Client: The target is plastocyanin: MDETLSKDHEVLIEDFEFKPATLQISVGDTVTWINMDSAAHTATSSDEGFDSGSLSKGESFSFTFEEEGIFGYICTFHPYMEGEITVEA

My starting nanobody, numbered sequentially, is: QVQLQESGGGLVQPGGSLRLSCTASESILKFNNMGWYRQISGKERELVARIDVITGDADYSDSVKGRFTITRDNTKNTVYLQMNSLKRGDTAVYYCNARVTPGLRRTDIWGQGTQVTVSS

In silico complex, binder last:
């Protein structure tokens, strides 16, 4: 019944962090990053799977994950900001 | 281990100014960022301002934006909070925080706090 339903997940960019920093989702799910900081941030995958570009306060970026795997990402302005999306079948 | 020492708190009238200092026992270049939090009596500790110690990028809570300014002096291992146009609602204990996030693991270092009281 629910096999075709995807879920939306939210990652807040706040206090120079991704919240949550680690997130486990299913194939087909969408993740939305929302910048809550006044400083600009990005959510940028190291393997070029996704790149939000610069997000100003209140801006958001969404990406739908269609392959299982572990996808690390950073803010390119503040590279110590690290996140990880684990996608399961 | 690394210690943070706050100073500059005190009693001030509404509309007045104070400058808080937070001095680390080691170089602040070892941290990703530093910040100020406050705890208003009866409430949870809340972010006031945070600064990336390398780039100088700063972020402020909405309640202090335009009135408070966070800066750093890497040569003195010190972060400052200039507080202008103080309001009675700014009365709180102000805590300095330093943060390191090696990999996905966050580590926080806190000072012991300094009282700011805004009262006529």
């Amino acid at each position: 019944m629910d096999e075709t339903l995807s879920k939306d997940h939210e990652v807040l960019i706040e206090d120079f962090e991704f919240k949550p920093a680690t997130l486990q989702i299913s194939v087909g799910d969408t993740v939305t990053w929302i910048n809550m900081d006044s400083a600009a941030h990005t959510a940028t995958s190291s393997d070029e799977g996704f790149d939000s570009g610069s997000l100003s306060k209140g801006e958001s970026f969404s990406f739908t994950f269609e392959e299982e795997g572990i996808f690390g990402y950073i803010c390119t302005f503040h590279p110590y900001m690290e996140g990880e999306i684990t996608v399961e079948a | 281990q690394v210690q943070l020492q706050e100073s500059g708190g005190g009693l001030v009238q509404p509309g007045g100014s104070l400058r808080l200092s937070c001095t680390a026992s080691e170089s602040i270049l070892k941290f990703n960022n530093m910040g100020w939090y406050r705890q208003i009596s009866g409430k949870e500790r809340e972010l006031v301002a945070r600064i990336d110690v390398i780039t100088g990028d700063a972020d402020y809570s909405d309640s202090v934006k335009g009135r408070f300014t966070i800066t750093r002096d890497n040569t003195k291992n010190t972060v400052y909070l200039q507080m202008n146009s103080l309001k009675r609602g700014d009365t709180a204990v102000y805590y300095c925080n330093a943060r390191v996030t090696p990999g996905l693991r966050r580590t926080d270092i806190w000072g012991q706090g300094t009282q700011v009281t805004v009262s006529s």

Consultant: Every structure and binding effect here is computed from modelled interfaces, not measured.

Client: True or false: N32T with R99S would cost the binder some binding.

Consultant: True, binding is predicted to fall, so the starting sequence remains the baseline. These positions lie in CDR1 and CDR3, respectively, but neither design can be placed reliably on the target, so contacts offer no explanation.

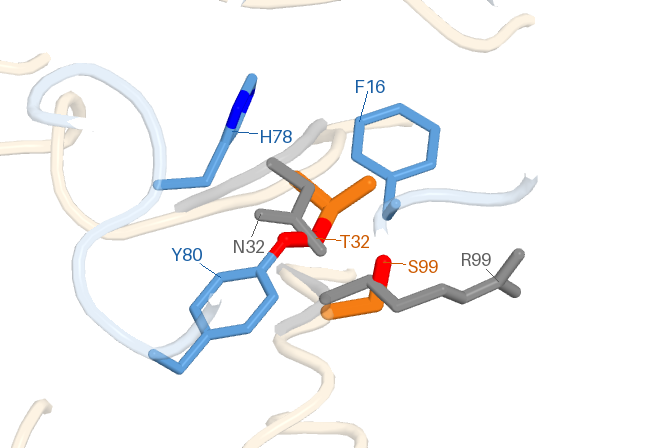
N32T and R99S overlaid near target Phe16, His78 and Tyr80, with old side chains gray, new ones orange and target residues blue. Throughout, dashed lines are the polar contacts of just the one model drawn; the text goes by what most predictions agree on, which may be fewer bonds.

Client: My colleague thinks the R50K variant binds more poorly than the baseline. Is that so?

Consultant: Yes, the prediction agrees, and Arg50 stays. Lysine keeps the positive charge in CDR2, so arginine's reach or hydrogen bonding may matter, though neither design has a dependable pose to show it.

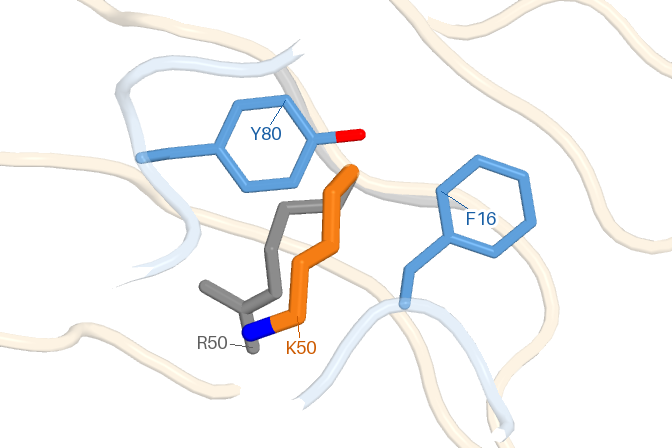
R50K overlaid near target Phe16 and Tyr80.

Client: Is M34V worth synthesizing for tighter binding?

Consultant: Yes, predicted binding improves, making this the baseline. The binder now adopts a credible pose, yet Val34 in CDR1 makes no consistent target contact. The smaller, branched side chain may act indirectly, by shaping the loop.

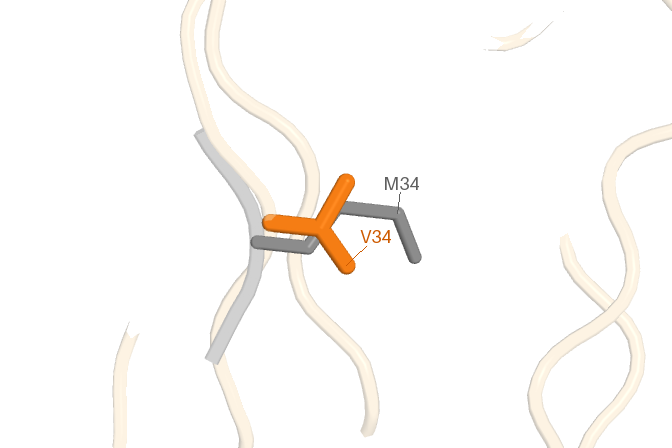
M34V, with no target residue near enough to draw.

Client: Is D59F likely to make the binder stickier?

Consultant: No, it is predicted to be far less sticky and is dropped. Asp59 in CDR2 lies against target Asp37, despite their like charges, and hydrogen-bonds to target Ser38. Phenylalanine's bulky ring cannot make such bonds, which may be why the pose becomes uncertain.

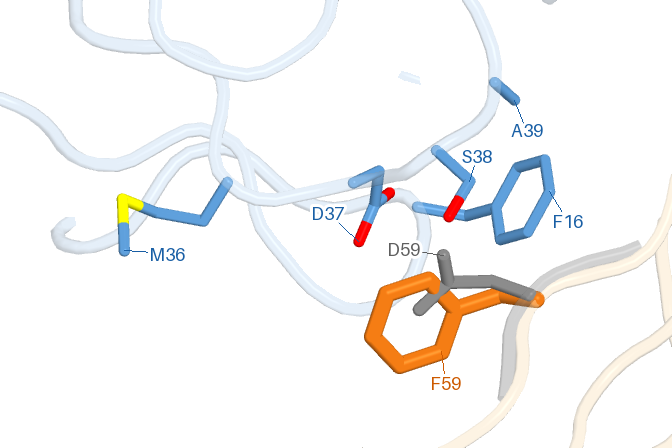
D59F overlaid near target Phe16, Asp37 and Ser38.

Client: For my report, what is the expected effect of N32M with D52G?

Consultant: They are expected to diminish binding greatly, so the baseline stands. Binder Asn32 rests on target Tyr80, while Asp52 in CDR2 touches target His78 and Tyr80 and hydrogen-bonds to the latter. The variant has no reliable pose. Glycine's lack of a side chain could be responsible, but so could the methionine.

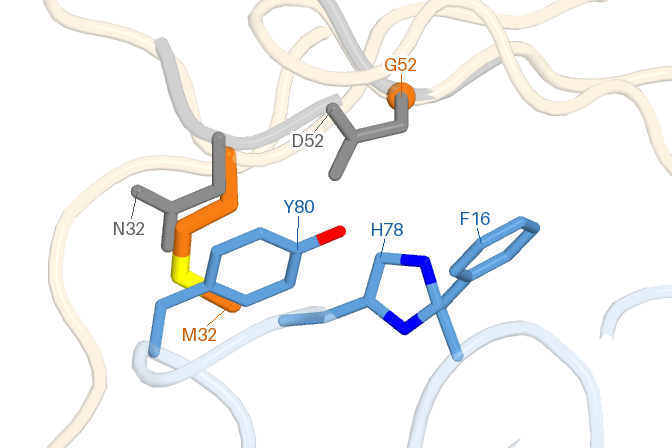
N32M and D52G overlaid near target His78 and Tyr80.

Client: True or false: D52P with D59Q would cost binding.

Consultant: True, the predicted loss is large, and neither is kept. The aspartates hydrogen-bond to target Tyr80 and Ser38, respectively, whereas the variant cannot be placed with confidence. Proline may distort CDR2 and glutamine may be too long, but their effects cannot be separated.

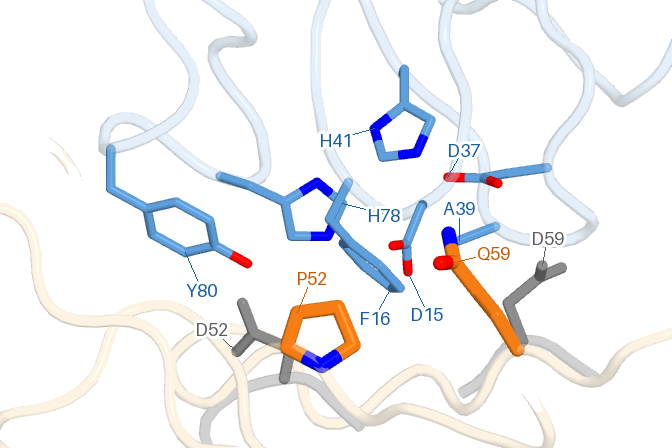
D52P and D59Q overlaid near target Asp37, His78 and Tyr80.

Client: My colleague expects D59N to bind more poorly than the baseline. Do you agree?

Consultant: No, it is predicted to bind more strongly and becomes the baseline. Asparagine is about aspartate's size, but neutral and able to donate hydrogen bonds. It bonds to target Asp37, plausibly turning repulsion into attraction, and also meets target Phe16 and bonds to the backbone of Ser38 and Ala39. The gain comes even though binder Leu104 loses contact with target Gly83 and Glu84.

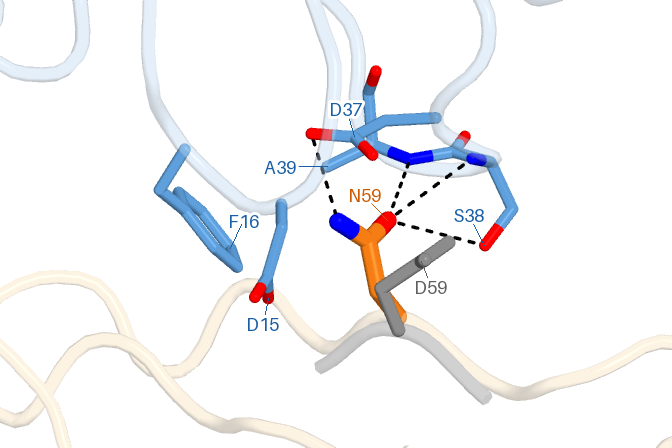
D59N beside target Phe16, Asp37, Ser38 and Ala39.

Client: Is the variant with I54L and L104F worth making?

Consultant: Yes, tighter binding is expected, and both carry forward. Position 54 in CDR2 has no lasting target contact either way. In CDR3, where Leu104 has none, Phe104 lies against target Thr22, Glu82 and Gly83. Its broad ring plausibly covers that surface better, although I54L could also contribute.

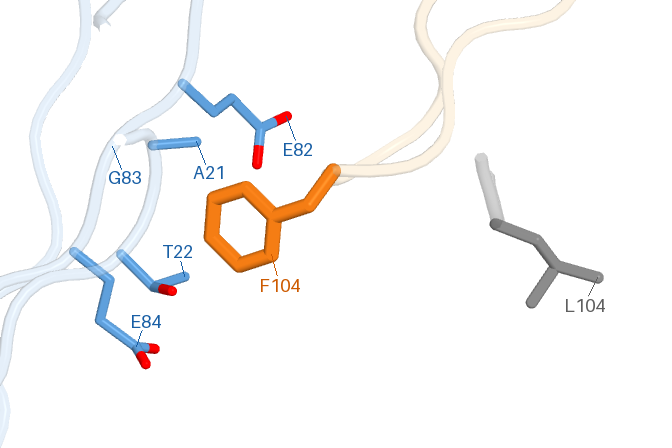
L104F overlaid near target Thr22, Glu82 and Gly83.

Client: Would N33T with G103H make the binder stickier?

Consultant: Yes, it is modelled as stickier, and both join the baseline. In CDR1, Asn33's hydrogen bond to target Tyr80 gives way to Thr33 nestling against Phe16 and Tyr80, whose rings may suit its methyl group. In CDR3, Gly103 only grazes target Glu82, whereas His103 makes a backbone hydrogen bond to it. Binder Phe104 also reaches target Ala21. Neither replacement can take sole credit.

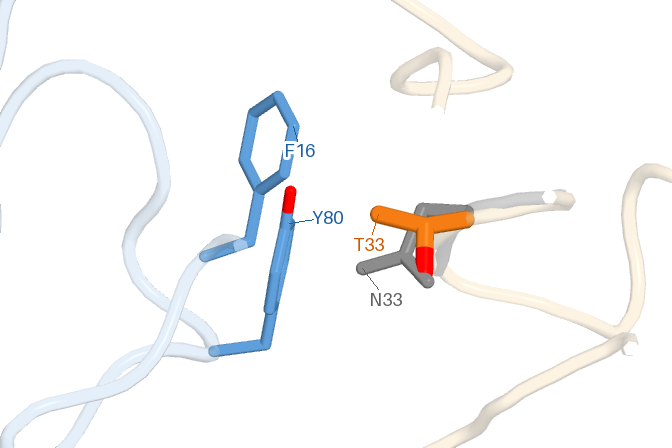
N33T beside target Phe16 and Tyr80.

Client: Briefly, what should D57A do to binding?

Consultant: It is expected to diminish binding sharply, so Asp57 stays. This CDR2 residue hydrogen-bonds to target His78, while alanine merely brushes His78 and Phe16. Losing that bond is the likely cause.

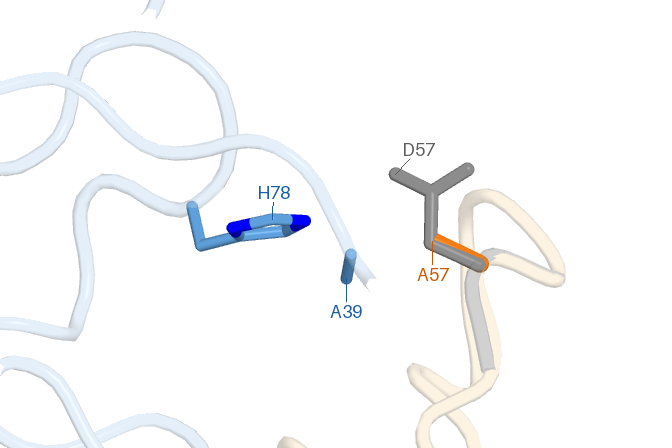
D57A beside target Ala39 and His78.

Client: True or false: A58D with P102R would weaken binding.

Consultant: False; predicted binding rises, and both are retained. Ala58 in CDR2 only skims target Phe16, Ser38 and Ala39, but Asp58 forms a backbone-to-backbone hydrogen bond with Ala39. Any benefit there may come from backbone positioning. In CDR3, Pro102's faint contact with target Glu82 disappears, and Arg102 finds no steady partner. Which replacement helps is unresolved.

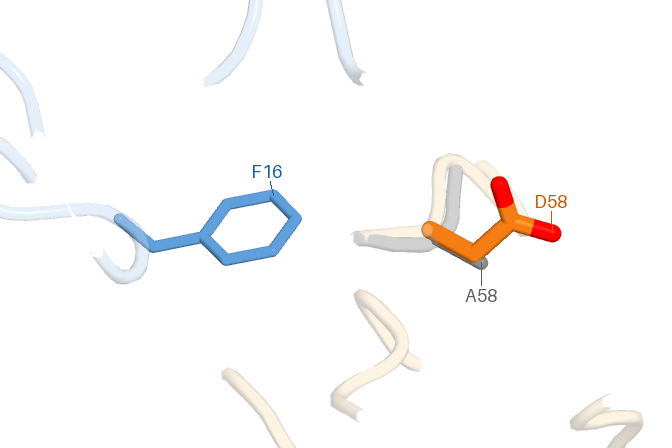
A58D beside target Phe16.

Client: My colleague suspects that T101V with R106Y binds worse than the baseline. Does it?

Consultant: Yes, far worse by prediction, so both CDR3 replacements are discarded. Thr101 hardly meets target Tyr80, but Arg106 lies against target Glu17 and forms a salt bridge with it. Tyrosine lacks that charge, which may explain the variant's uncertain pose, though valine could share the blame.

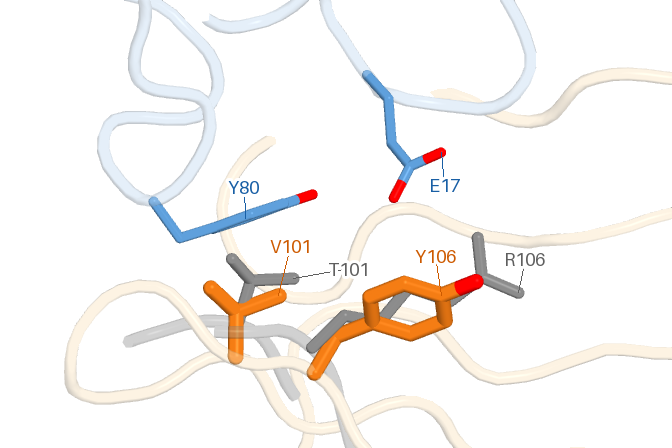
T101V and R106Y overlaid near target Glu17 and Tyr80.

Client: Is N59D worth synthesizing on this baseline?

Consultant: No, it is predicted to bind far worse, so Asn59 remains. Aspartate keeps the hydrogen bonds to target Ser38, but faces target Asp37 with a like charge in place of a hydrogen bond. Binder Asp58 also loses its backbone bond to target Ala39. New packing between binder Arg50 and target Asp15 apparently cannot compensate.

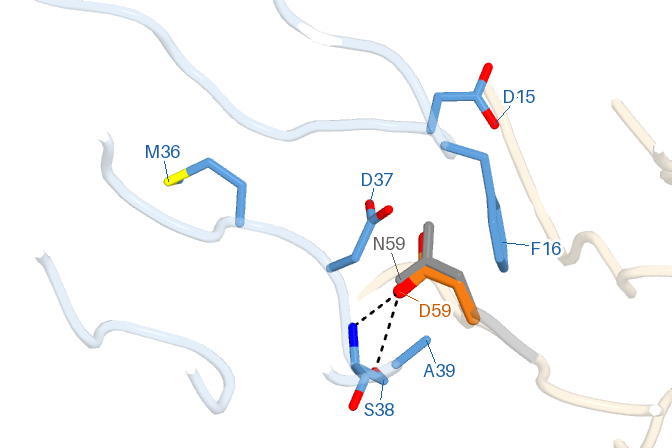
N59D beside target Asp15, Asp37, Ser38 and Ala39.

Client: Is N59R likely to make it stickier?

Consultant: No, it is computed to be much less sticky, leaving the baseline unchanged. Arg59 forms salt bridges with target Glu14 and Asp37 and touches Asp15, but gives up asparagine's bonds to Ser38. Binder Tyr37, Asp58 and Asp62 also lose their links to target Asp15, Ala39 and Lys57, respectively. The long side chain seems to disturb the surrounding fit despite its complementary charge.

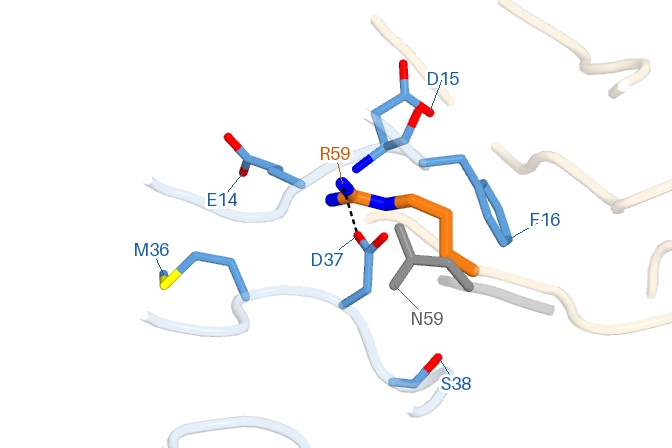
N59R beside target Glu14, Asp15 and Asp37.

Client: What effect should I report for D52Q?

Consultant: Report a large expected loss; Asp52 is kept. It fits against target His78 and Tyr80, hydrogen-bonding to the tyrosine, whereas glutamine leaves no trustworthy pose. This lone replacement suggests that aspartate's shorter length, its charge or both matter.

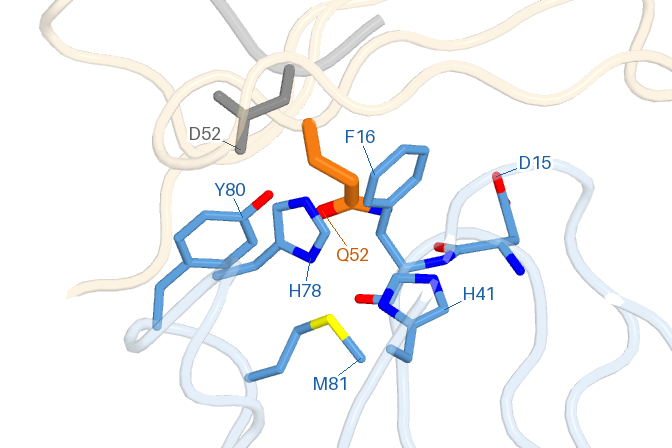
D52Q overlaid near target Phe16, His78 and Tyr80.

Client: True or false: T33R would cost some binding.

Consultant: True, a steep loss is predicted, and Thr33 stays. Threonine sits against target Phe16 and Tyr80, where a long, charged arginine may not fit. The variant's placement is too uncertain to confirm that.

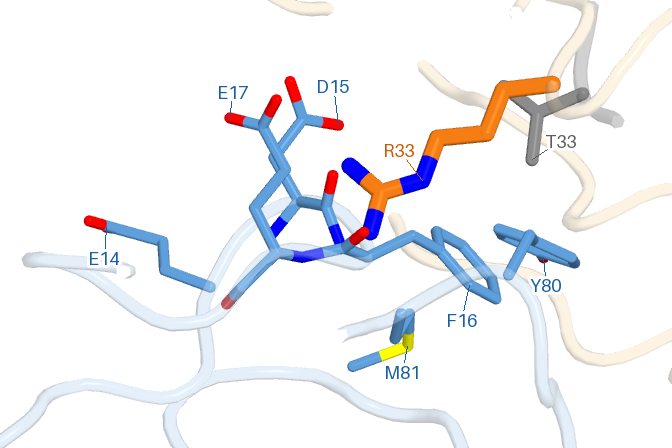
T33R overlaid near target Phe16, Glu17 and Tyr80.

Client: Which design comes out best, and what does this target want?

Consultant: The best carries N33T, M34V, I54L, A58D, D59N, P102R, G103H and L104F. It has a confidently modelled interface and is predicted to bind far better than the start: QVQLQESGGGLVQPGGSLRLSCTASESILKFNTVGWYRQISGKERELVARIDVLTGDDNYSDSVKGRFTITRDNTKNTVYLQMNSLKRGDTAVYYCNARVTRHFRRTDIWGQGTQVTVSS

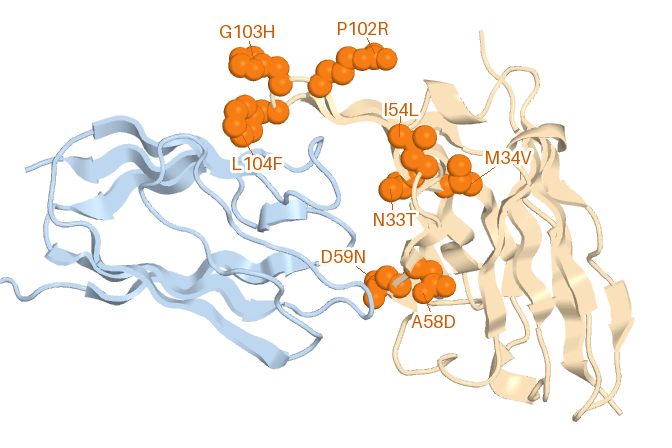
The final complex, with the target pale blue, the binder pale orange and side chains differing from the start as orange spheres.

Consultant: The predictions favor arginines facing the target's acidic residues: binder Arg50 pairs with Asp15, Arg106 with Glu17, and Arg99 with both. From the framework, Tyr37 and Leu47 also meet target Asp15, while Asp62 pairs with target Lys57.

Around target Phe16, His78 and Tyr80, they favor compact binder residues: Asn32 and Thr33 for packing, Asp52 and Asp57 for hydrogen bonds. Opposite target Asp37 and Ser38, they prefer a small, neutral amide at binder position 59, with the backbone of Asp58 bonding alongside. Val34 appears to help indirectly, and an aromatic ring at 104 extends the interface, though its benefit is not isolated.

They argue against charge or bulk at 59, arginine at 33, lysine at 50, giving up the aspartates at 52 and 57 and, less certainly, removing the arginines at 99 and 106.